User: Here are a target, a transcriptional regulator from Austwickia (possibly one domain of it), and a nanobody.

Target: MEEFNKLIHSPIRLKILALLAGTNQTTHAHLQEVLGISPQHLSKQLKLLSDKGLIVTFKARKEGGSETVVFATPRGLSEFKKHRATLLHILNSLDKSPR

Starting nanobody: EVQLLESGGGLVQAGDSLRLSCAASGRITDNWTLGWFRQAPGKEREFVAAIILIIDYTYYADSVKGRFTISRDNAKNTVYLQMNSLKPEDTAIYYCAAIRLGFRTDVDDPGAVDYWGQGTQVTVSS

Here is the predicted structure of the unmutated complex.
Amino acid sequence: MEEFNKLIHSPIRLKILALLAGTNQTTHAHLQEVLGISPQHLSKQLKLLSDKGLIVTFKARKEGGSETVVFATPRGLSEFKKHRATLLHILNSLDKSPR
Amino acid sequence: EVQLLESGGGLVQAGDSLRLSCAASGRITDNWTLGWFRQAPGKEREFVAAIILIIDYTYYADSVKGRFTISRDNAKNTVYLQMNSLKPEDTAIYYCAAIRLGFRTDVDDPGAVDYWGQGTQVTVSS
């Protein structure tokens, strides 16, 4: 059985990576809005992902200020896709193994 | 240990183009940002351009946007700054910079730079 990715299999971290798999980039502010969590909570989740090399974050200047930009790394997208495949395999096995 | 070596500086006239090169050696991997800062006489070093290697993302100061282009040669750990439509106010010492990309790194802050090159002079005459 494929190893289950416990870092990615979290309500918040799974949503972060799923969003990035679809959009490639986002901002800290946008994630706060979509996830409905405090800035401190979001920063903690992003740091966990960043420490494992699944995302990068940096400050970028724009007119009127700066923003924190969030990107998935190639490794982050690859690990998310592997995790998604593992979840689908588990769900399909439930159909085959009633007991 | 990272070493940065700039080249390509010189004296040009307003409106000319110039291409700077920065050869990086040592432990530069995809988790680094390479970029350019500049310092005019009597001023602080200011951000010009950066490339975040792992995501191939380019970022520019407003004052050079549309005129300068940062690029890299993946095979050589070399970054370039193509400077077009040069103005006298572009006169400065241009420094190559390497920044280890951490959590929420401020890539346009000289204080975030881990390694500096020695600098190359660009002088734009009227």

How does the nanobody sit?

Reply: None of these binders has been made or assayed, so structures and outcomes alike are predictions. Numbering is sequential along each chain, not by an antibody scheme.

In CDR2, I52, I54, I55 and Y57 cover a patch formed by target V56, F58, F71 and T73. The CDR3 backbone at R104 and T105 hydrogen-bonds to a target strand at T57 and K59. Binder F103 rests against helical target residues S43, L46, K47 and S50, while binder D108 forms a salt bridge with target R61.

User: Would the I55W+G102F variant be a stronger or a weaker candidate for binding?

Reply: Far weaker, the prediction suggests. Binder I55 lies against target V56, F58 and F71, and binder G102 grazes target T57. The variant cannot be placed reliably. Added bulk may crowd the interface, but either mutation could be responsible.

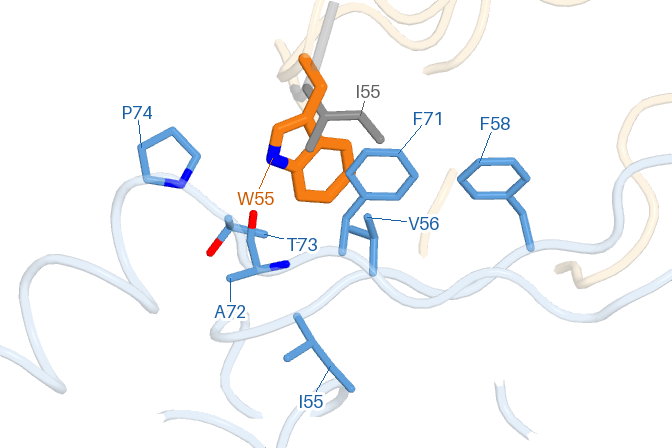
I55W laid onto the earlier pose near target V56, F58 and F71, with the old side chain gray, the new one orange and target residues blue. These views use one predicted model apiece and draw its polar contacts as dashes; the text goes by what most predictions agree on, which may be fewer bonds.

User: Does D108Y reduce the binder's hold on the target?

Reply: No, the predicted hold becomes firmer. Tyrosine gives up the salt bridge but lies against both target A60 and R61. That broader surface apparently outweighs the loss, even with binder Y59 losing its contact with target A60 and its bond to the R61 backbone. This variant becomes the parent, the design on which further mutations are made.

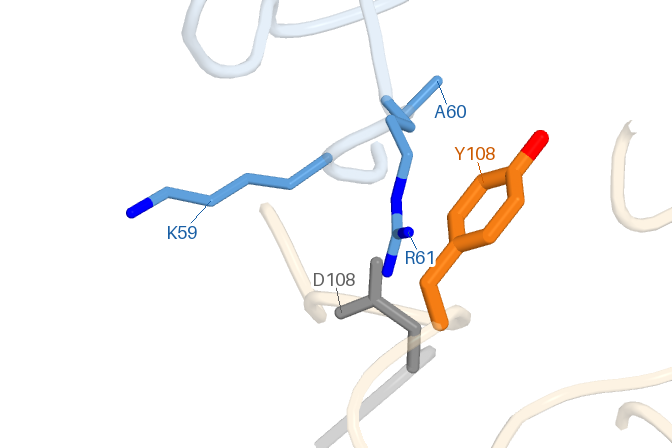
D108Y beside target K59, A60 and R61.

User: Does L101F+Y108F show enhanced affinity over the parent?

Reply: No, predicted affinity is diminished. Binder position 101 still meets target V56, and position 108 still meets target A60 and R61, but binder F103 loses target S50. A ring at 101 may nudge the loop, though this pair cannot separate the two mutations.

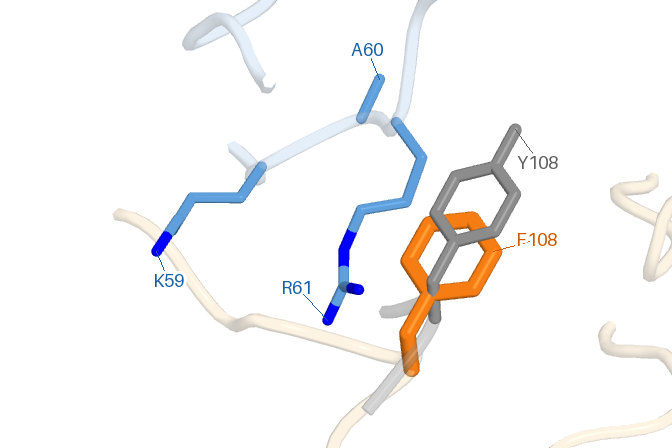
Y108F beside target K59, A60 and R61.

User: Is L101Y+R104L an upgrade for binding?

Reply: No, it is a predicted downgrade. Binder Y101 keeps target V56 and adds hydrogen bonds to target S50 and T57. Binder L104 touches target T68 but loses arginine's bond to target S43 and the backbone-to-backbone bond with T57. The new bonds may not make up for poorer strand pairing.

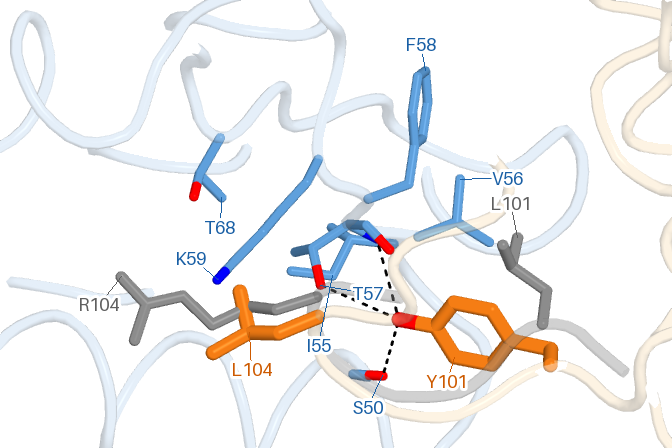
L101Y+R104L among target S50, V56, T57 and T68.

User: Does T105Y make this a better binder?

Reply: No, it is modelled as a worse one. The backbone bond to target K59 survives, but the ring gains no contact. Meanwhile binder I55 leaves target V56 and binder V107 leaves target F58, suggesting that fitting tyrosine into this loop costs hydrophobic packing.

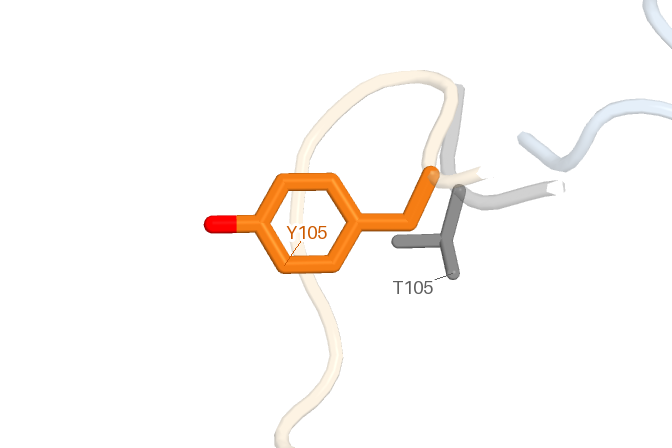
T105Y, with no target residue close enough to be drawn.

User: Would Y57N+L101I be a stronger or a weaker candidate?

Reply: Much weaker, by prediction. Binder Y57 spans target F58 and F71, whereas asparagine reaches only F71. Binder position 101 shifts from target V56 to F58, and neighbouring contacts rearrange. Lost aromatic cover is a plausible cause, though it is not isolated here.

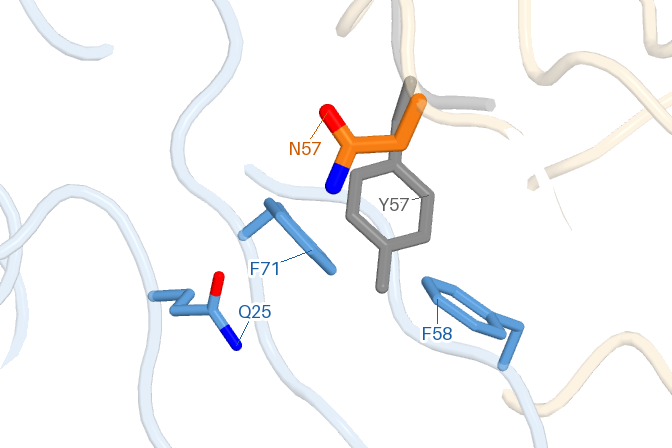
Y57N near target Q25, F58 and F71.

User: Does R104M loosen the hold?

Reply: No, the computed hold is about the same. Methionine loses the hydrogen bond to target S43, touches target T68 and keeps both backbone bonds to target T57. Arginine's charge therefore seems dispensable, though the parent retains it.

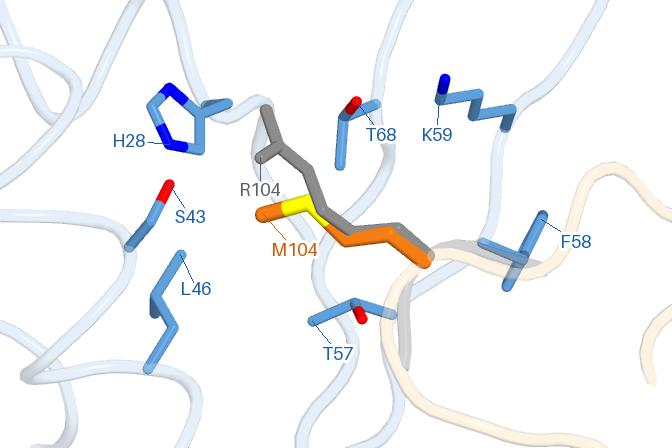
R104M among target H28, S43, T57 and T68.

User: Does I52V+R104L enhance affinity?

Reply: No, expected affinity is diminished. The shorter binder V52 still touches target F58. Leucine at 104 again meets target T68 while losing the bond to target S43 and the backbone pairing with T57. Since methionine also loses S43 without penalty, the pairing is the likelier problem, although valine may contribute.

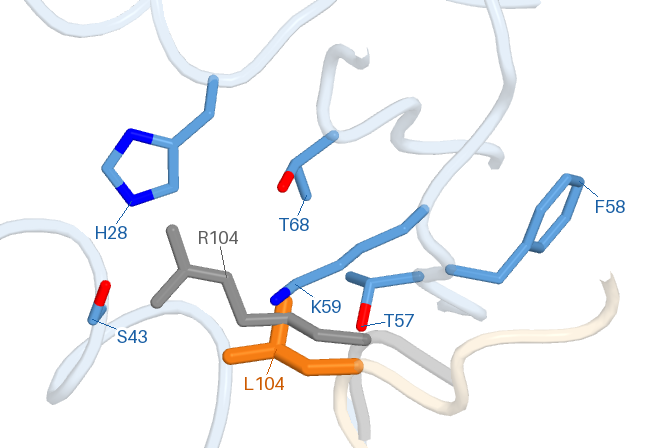
R104L among target S43, T57 and T68.

User: Is D106S an upgrade over the parent?

Reply: Yes, it is a predicted upgrade. Aspartate rests against target K59, which serine only brushes. Elsewhere, binder I54 regains target V56, and binder Y59 recovers target A60 and its bond to the R61 backbone. A small neutral residue may let the loops settle better, since the local contact does not explain the gain. The parent now carries D106S+D108Y.

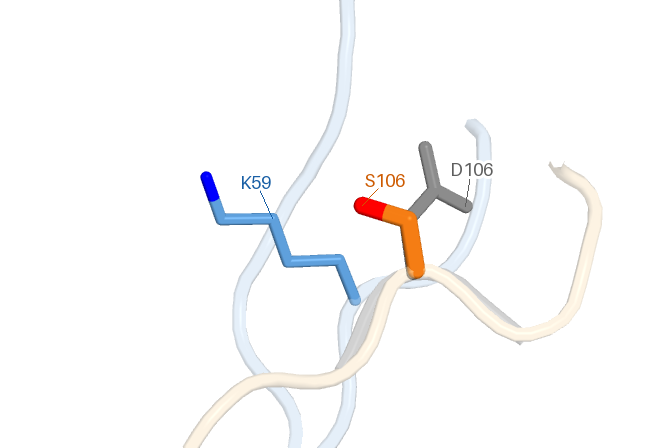
D106S beside target K59.

User: Does R104G make it a better binder?

Reply: No, predicted binding is essentially no different. Glycine gives up hydrogen bonds to target H28 and S43 and contacts with target K59 and T68, yet keeps both backbone bonds to target T57. This position appears to work mainly through its backbone. The parent stays as it is.

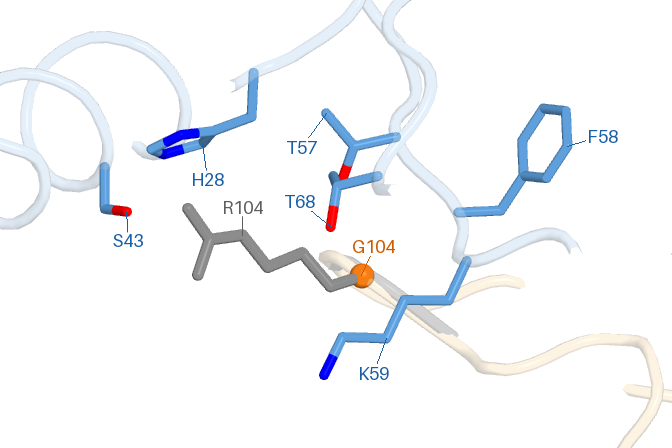
R104G near target H28, S43, T57 and T68.

User: Would F103E be a stronger or a weaker candidate?

Reply: Far weaker, as modelled. Phenylalanine nestles among target L46, K47, S50 and T57, while glutamate keeps only K47. Binder R104 also loses its backbone pairing with target T57. A carboxylate is costly to bury and probably cannot replace the ring, even beside a lysine.

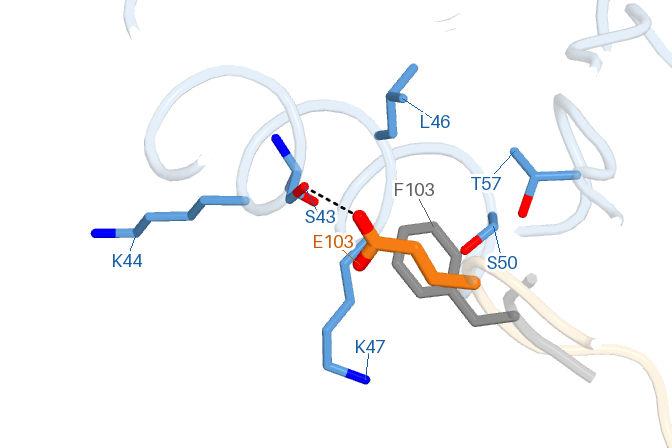
F103E among target L46, K47, S50 and T57.

User: Does Y57S+T105E reduce the hold?

Reply: Yes, the predicted hold is greatly reduced. Serine at binder position 57 loses target F58 and hardly reaches F71, and binder Y59 shifts from target A60 and R61 to F58. Binder E105 preserves the backbone bond to target K59. The missing ring is again a suspect, but a cost from glutamate cannot be excluded.

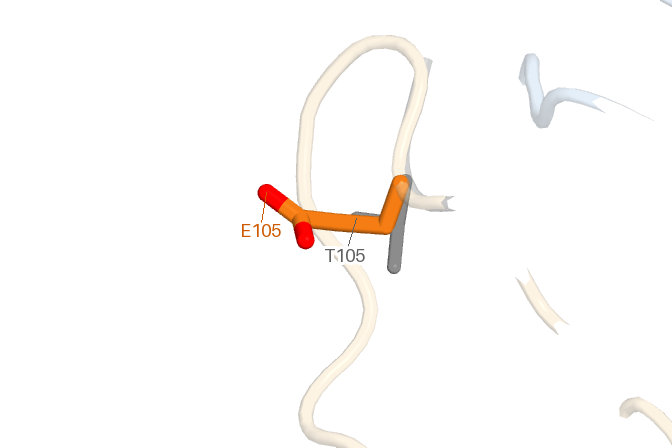
T105E, with no target residue near enough to be shown.

User: Does Y57P show enhanced affinity?

Reply: No, computed affinity is sharply diminished. The tyrosine covering target F58 and F71 is gone, and no reliable bound arrangement emerges. Proline also restricts the backbone and removes its amide hydrogen, so the harm may involve CDR2 shape as well as packing.

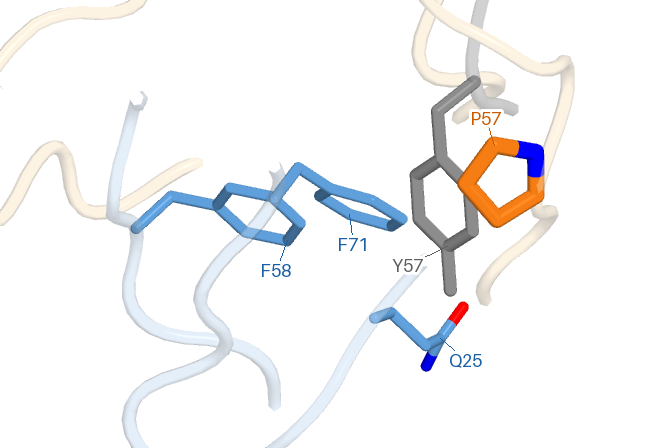
Y57P near target Q25, F58 and F71.

User: Is L101F alone an upgrade?

Reply: No, it is modelled as a downgrade. Leucine touches target V56, and phenylalanine extends to T57 and F58 as well. However, binder I54 loses target V56 and binder R104 loses target K59. The larger side chain seems to gain its contacts at its neighbours' expense.

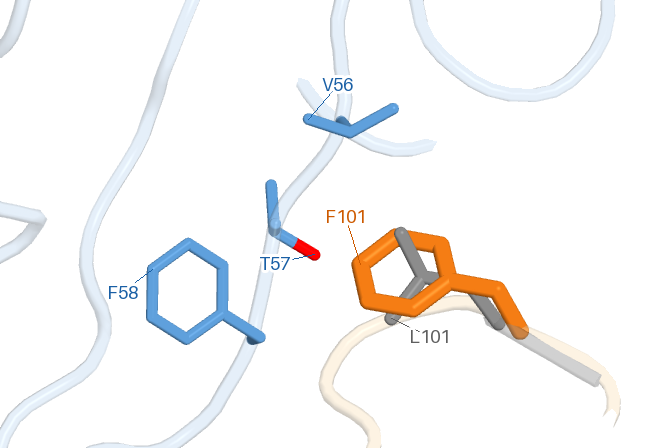
L101F against target V56, T57 and F58.

User: Does Y108F alone make a better binder?

Reply: No, it is predicted to be about the same, and tyrosine stays. Either ring lies against target K59, A60, R61 and S66, so the hydroxyl seems unnecessary. This also points to L101F as the likely liability in the earlier L101F+Y108F variant.

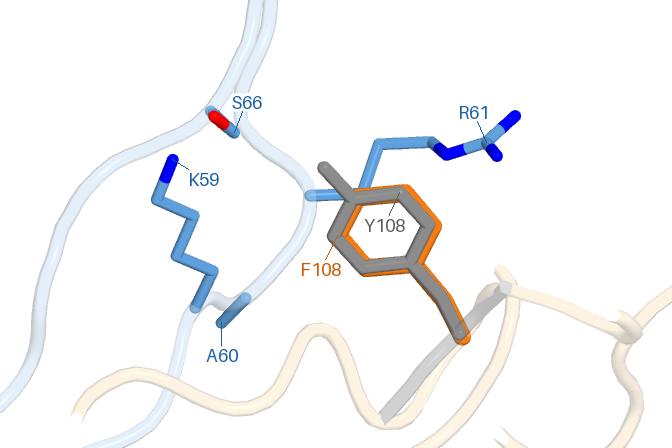
Y108F against target K59, A60, R61 and S66.

User: Would Y59W be a stronger or a weaker candidate?

Reply: Weaker, the prediction suggests. Binder Y59 touches target A60 and hydrogen-bonds to the backbone of target R61. Tryptophan contacts both residues but loses that bond. At this position the hydroxyl appears to be worth more than a larger ring.

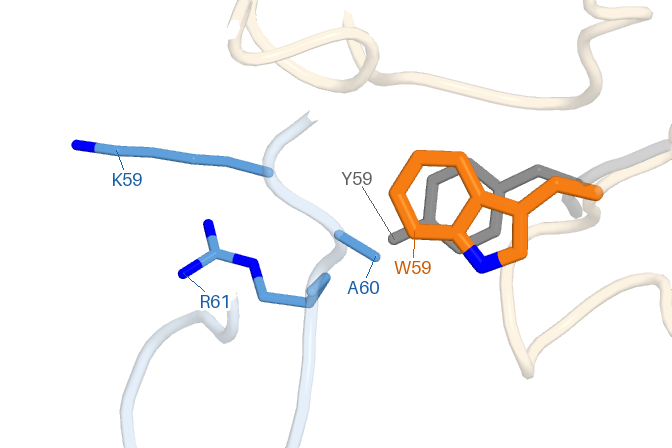
Y59W beside target K59, A60 and R61.

User: Does I55F+Y108R weaken the hold?

Reply: Yes, the expected hold drops steeply. In the parent, binder I55 meets target V56 and F71, and binder Y108 covers target K59, A60, R61 and S66. The variant has no dependable pose. Phenylalanine might crowd its patch, and arginine might be repelled by target K59 and R61, but neither effect is isolated.

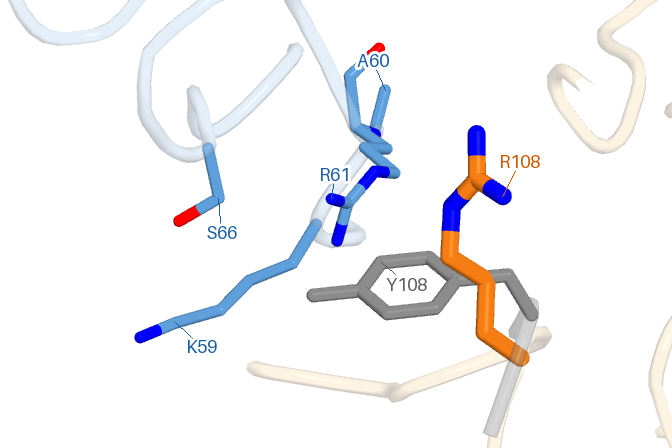
Y108R near target K59, A60, R61 and S66.

User: Does F103L enhance affinity over the parent?

Reply: No, predicted affinity is greatly diminished. Leucine still reaches target L46, K47 and T57 and adds a backbone bond to T57, but it loses target S50. Binder R104 also loses both backbone bonds to target T57. Hydrophobicity alone seems insufficient, and the ring's shape may help align the adjoining backbone.

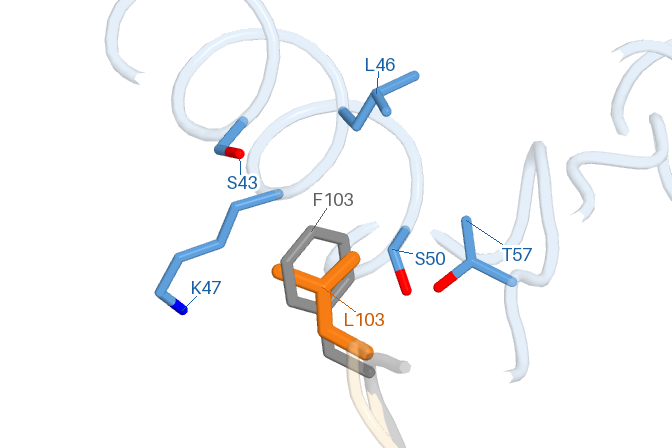
F103L among target L46, K47, S50 and T57.

User: Is T105Y+S106P an upgrade for binding?

Reply: Yes, it is a predicted upgrade, and both mutations are kept. Binder Y105 retains the backbone bond to target K59 and now lies against target F58, while proline, like serine, only grazes K59. The gain comes despite binder I54, I55 and L101 all leaving target V56. T105Y alone fares worse beside D106, so proline may shape the loop to present the ring. Without S106P alone, the credit cannot be divided.

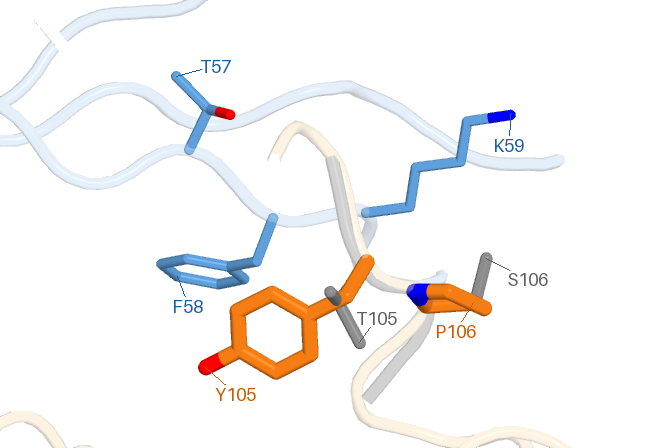
T105Y+S106P beside target T57, F58 and K59.

User: Which design is best overall?

Reply: The one carrying T105Y+S106P+D108Y, which has a confidently modelled interface and is predicted to bind far better than the start.

Final nanobody: EVQLLESGGGLVQAGDSLRLSCAASGRITDNWTLGWFRQAPGKEREFVAAIILIIDYTYYADSVKGRFTISRDNAKNTVYLQMNSLKPEDTAIYYCAAIRLGFRYPVYDPGAVDYWGQGTQVTVSS

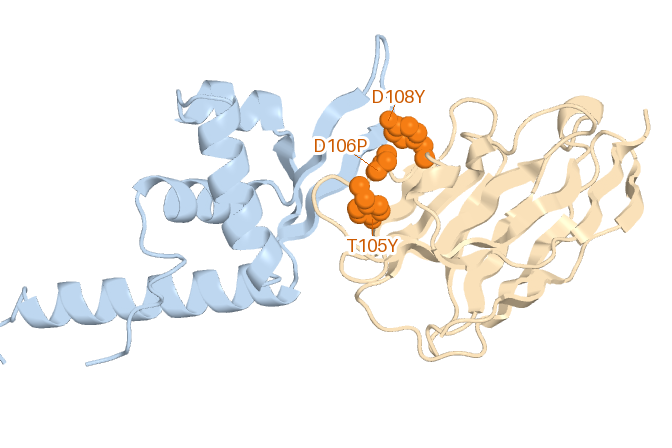
The whole final complex, with the target pale blue, the binder pale orange and the side chains changed by T105Y+S106P+D108Y as orange spheres.

User: What does this target want from a binder?

Reply: The predictions favor a CDR3 backbone paired with the target strand at T57 and K59, flanked by aromatic side chains. Binder position 103 prefers phenylalanine against the target helix, and position 57 does best with tyrosine over target F58 and F71. Binder position 108 takes tyrosine or phenylalanine against target A60 and R61, while position 59 favors tyrosine and its bond to the target backbone. Binder position 104 accepts arginine, methionine or glycine, all of which preserve the pairing, and Y105 is favored together with P106.

On the binder, the predictions argue against glutamate or leucine at 103, losing the ring at 57, phenylalanine at 101, tryptophan at 59, and aspartate at 106 or 108. Larger rings at 55, leucine at 104 and arginine at 108 also look unfavorable, though each appears only alongside another mutation.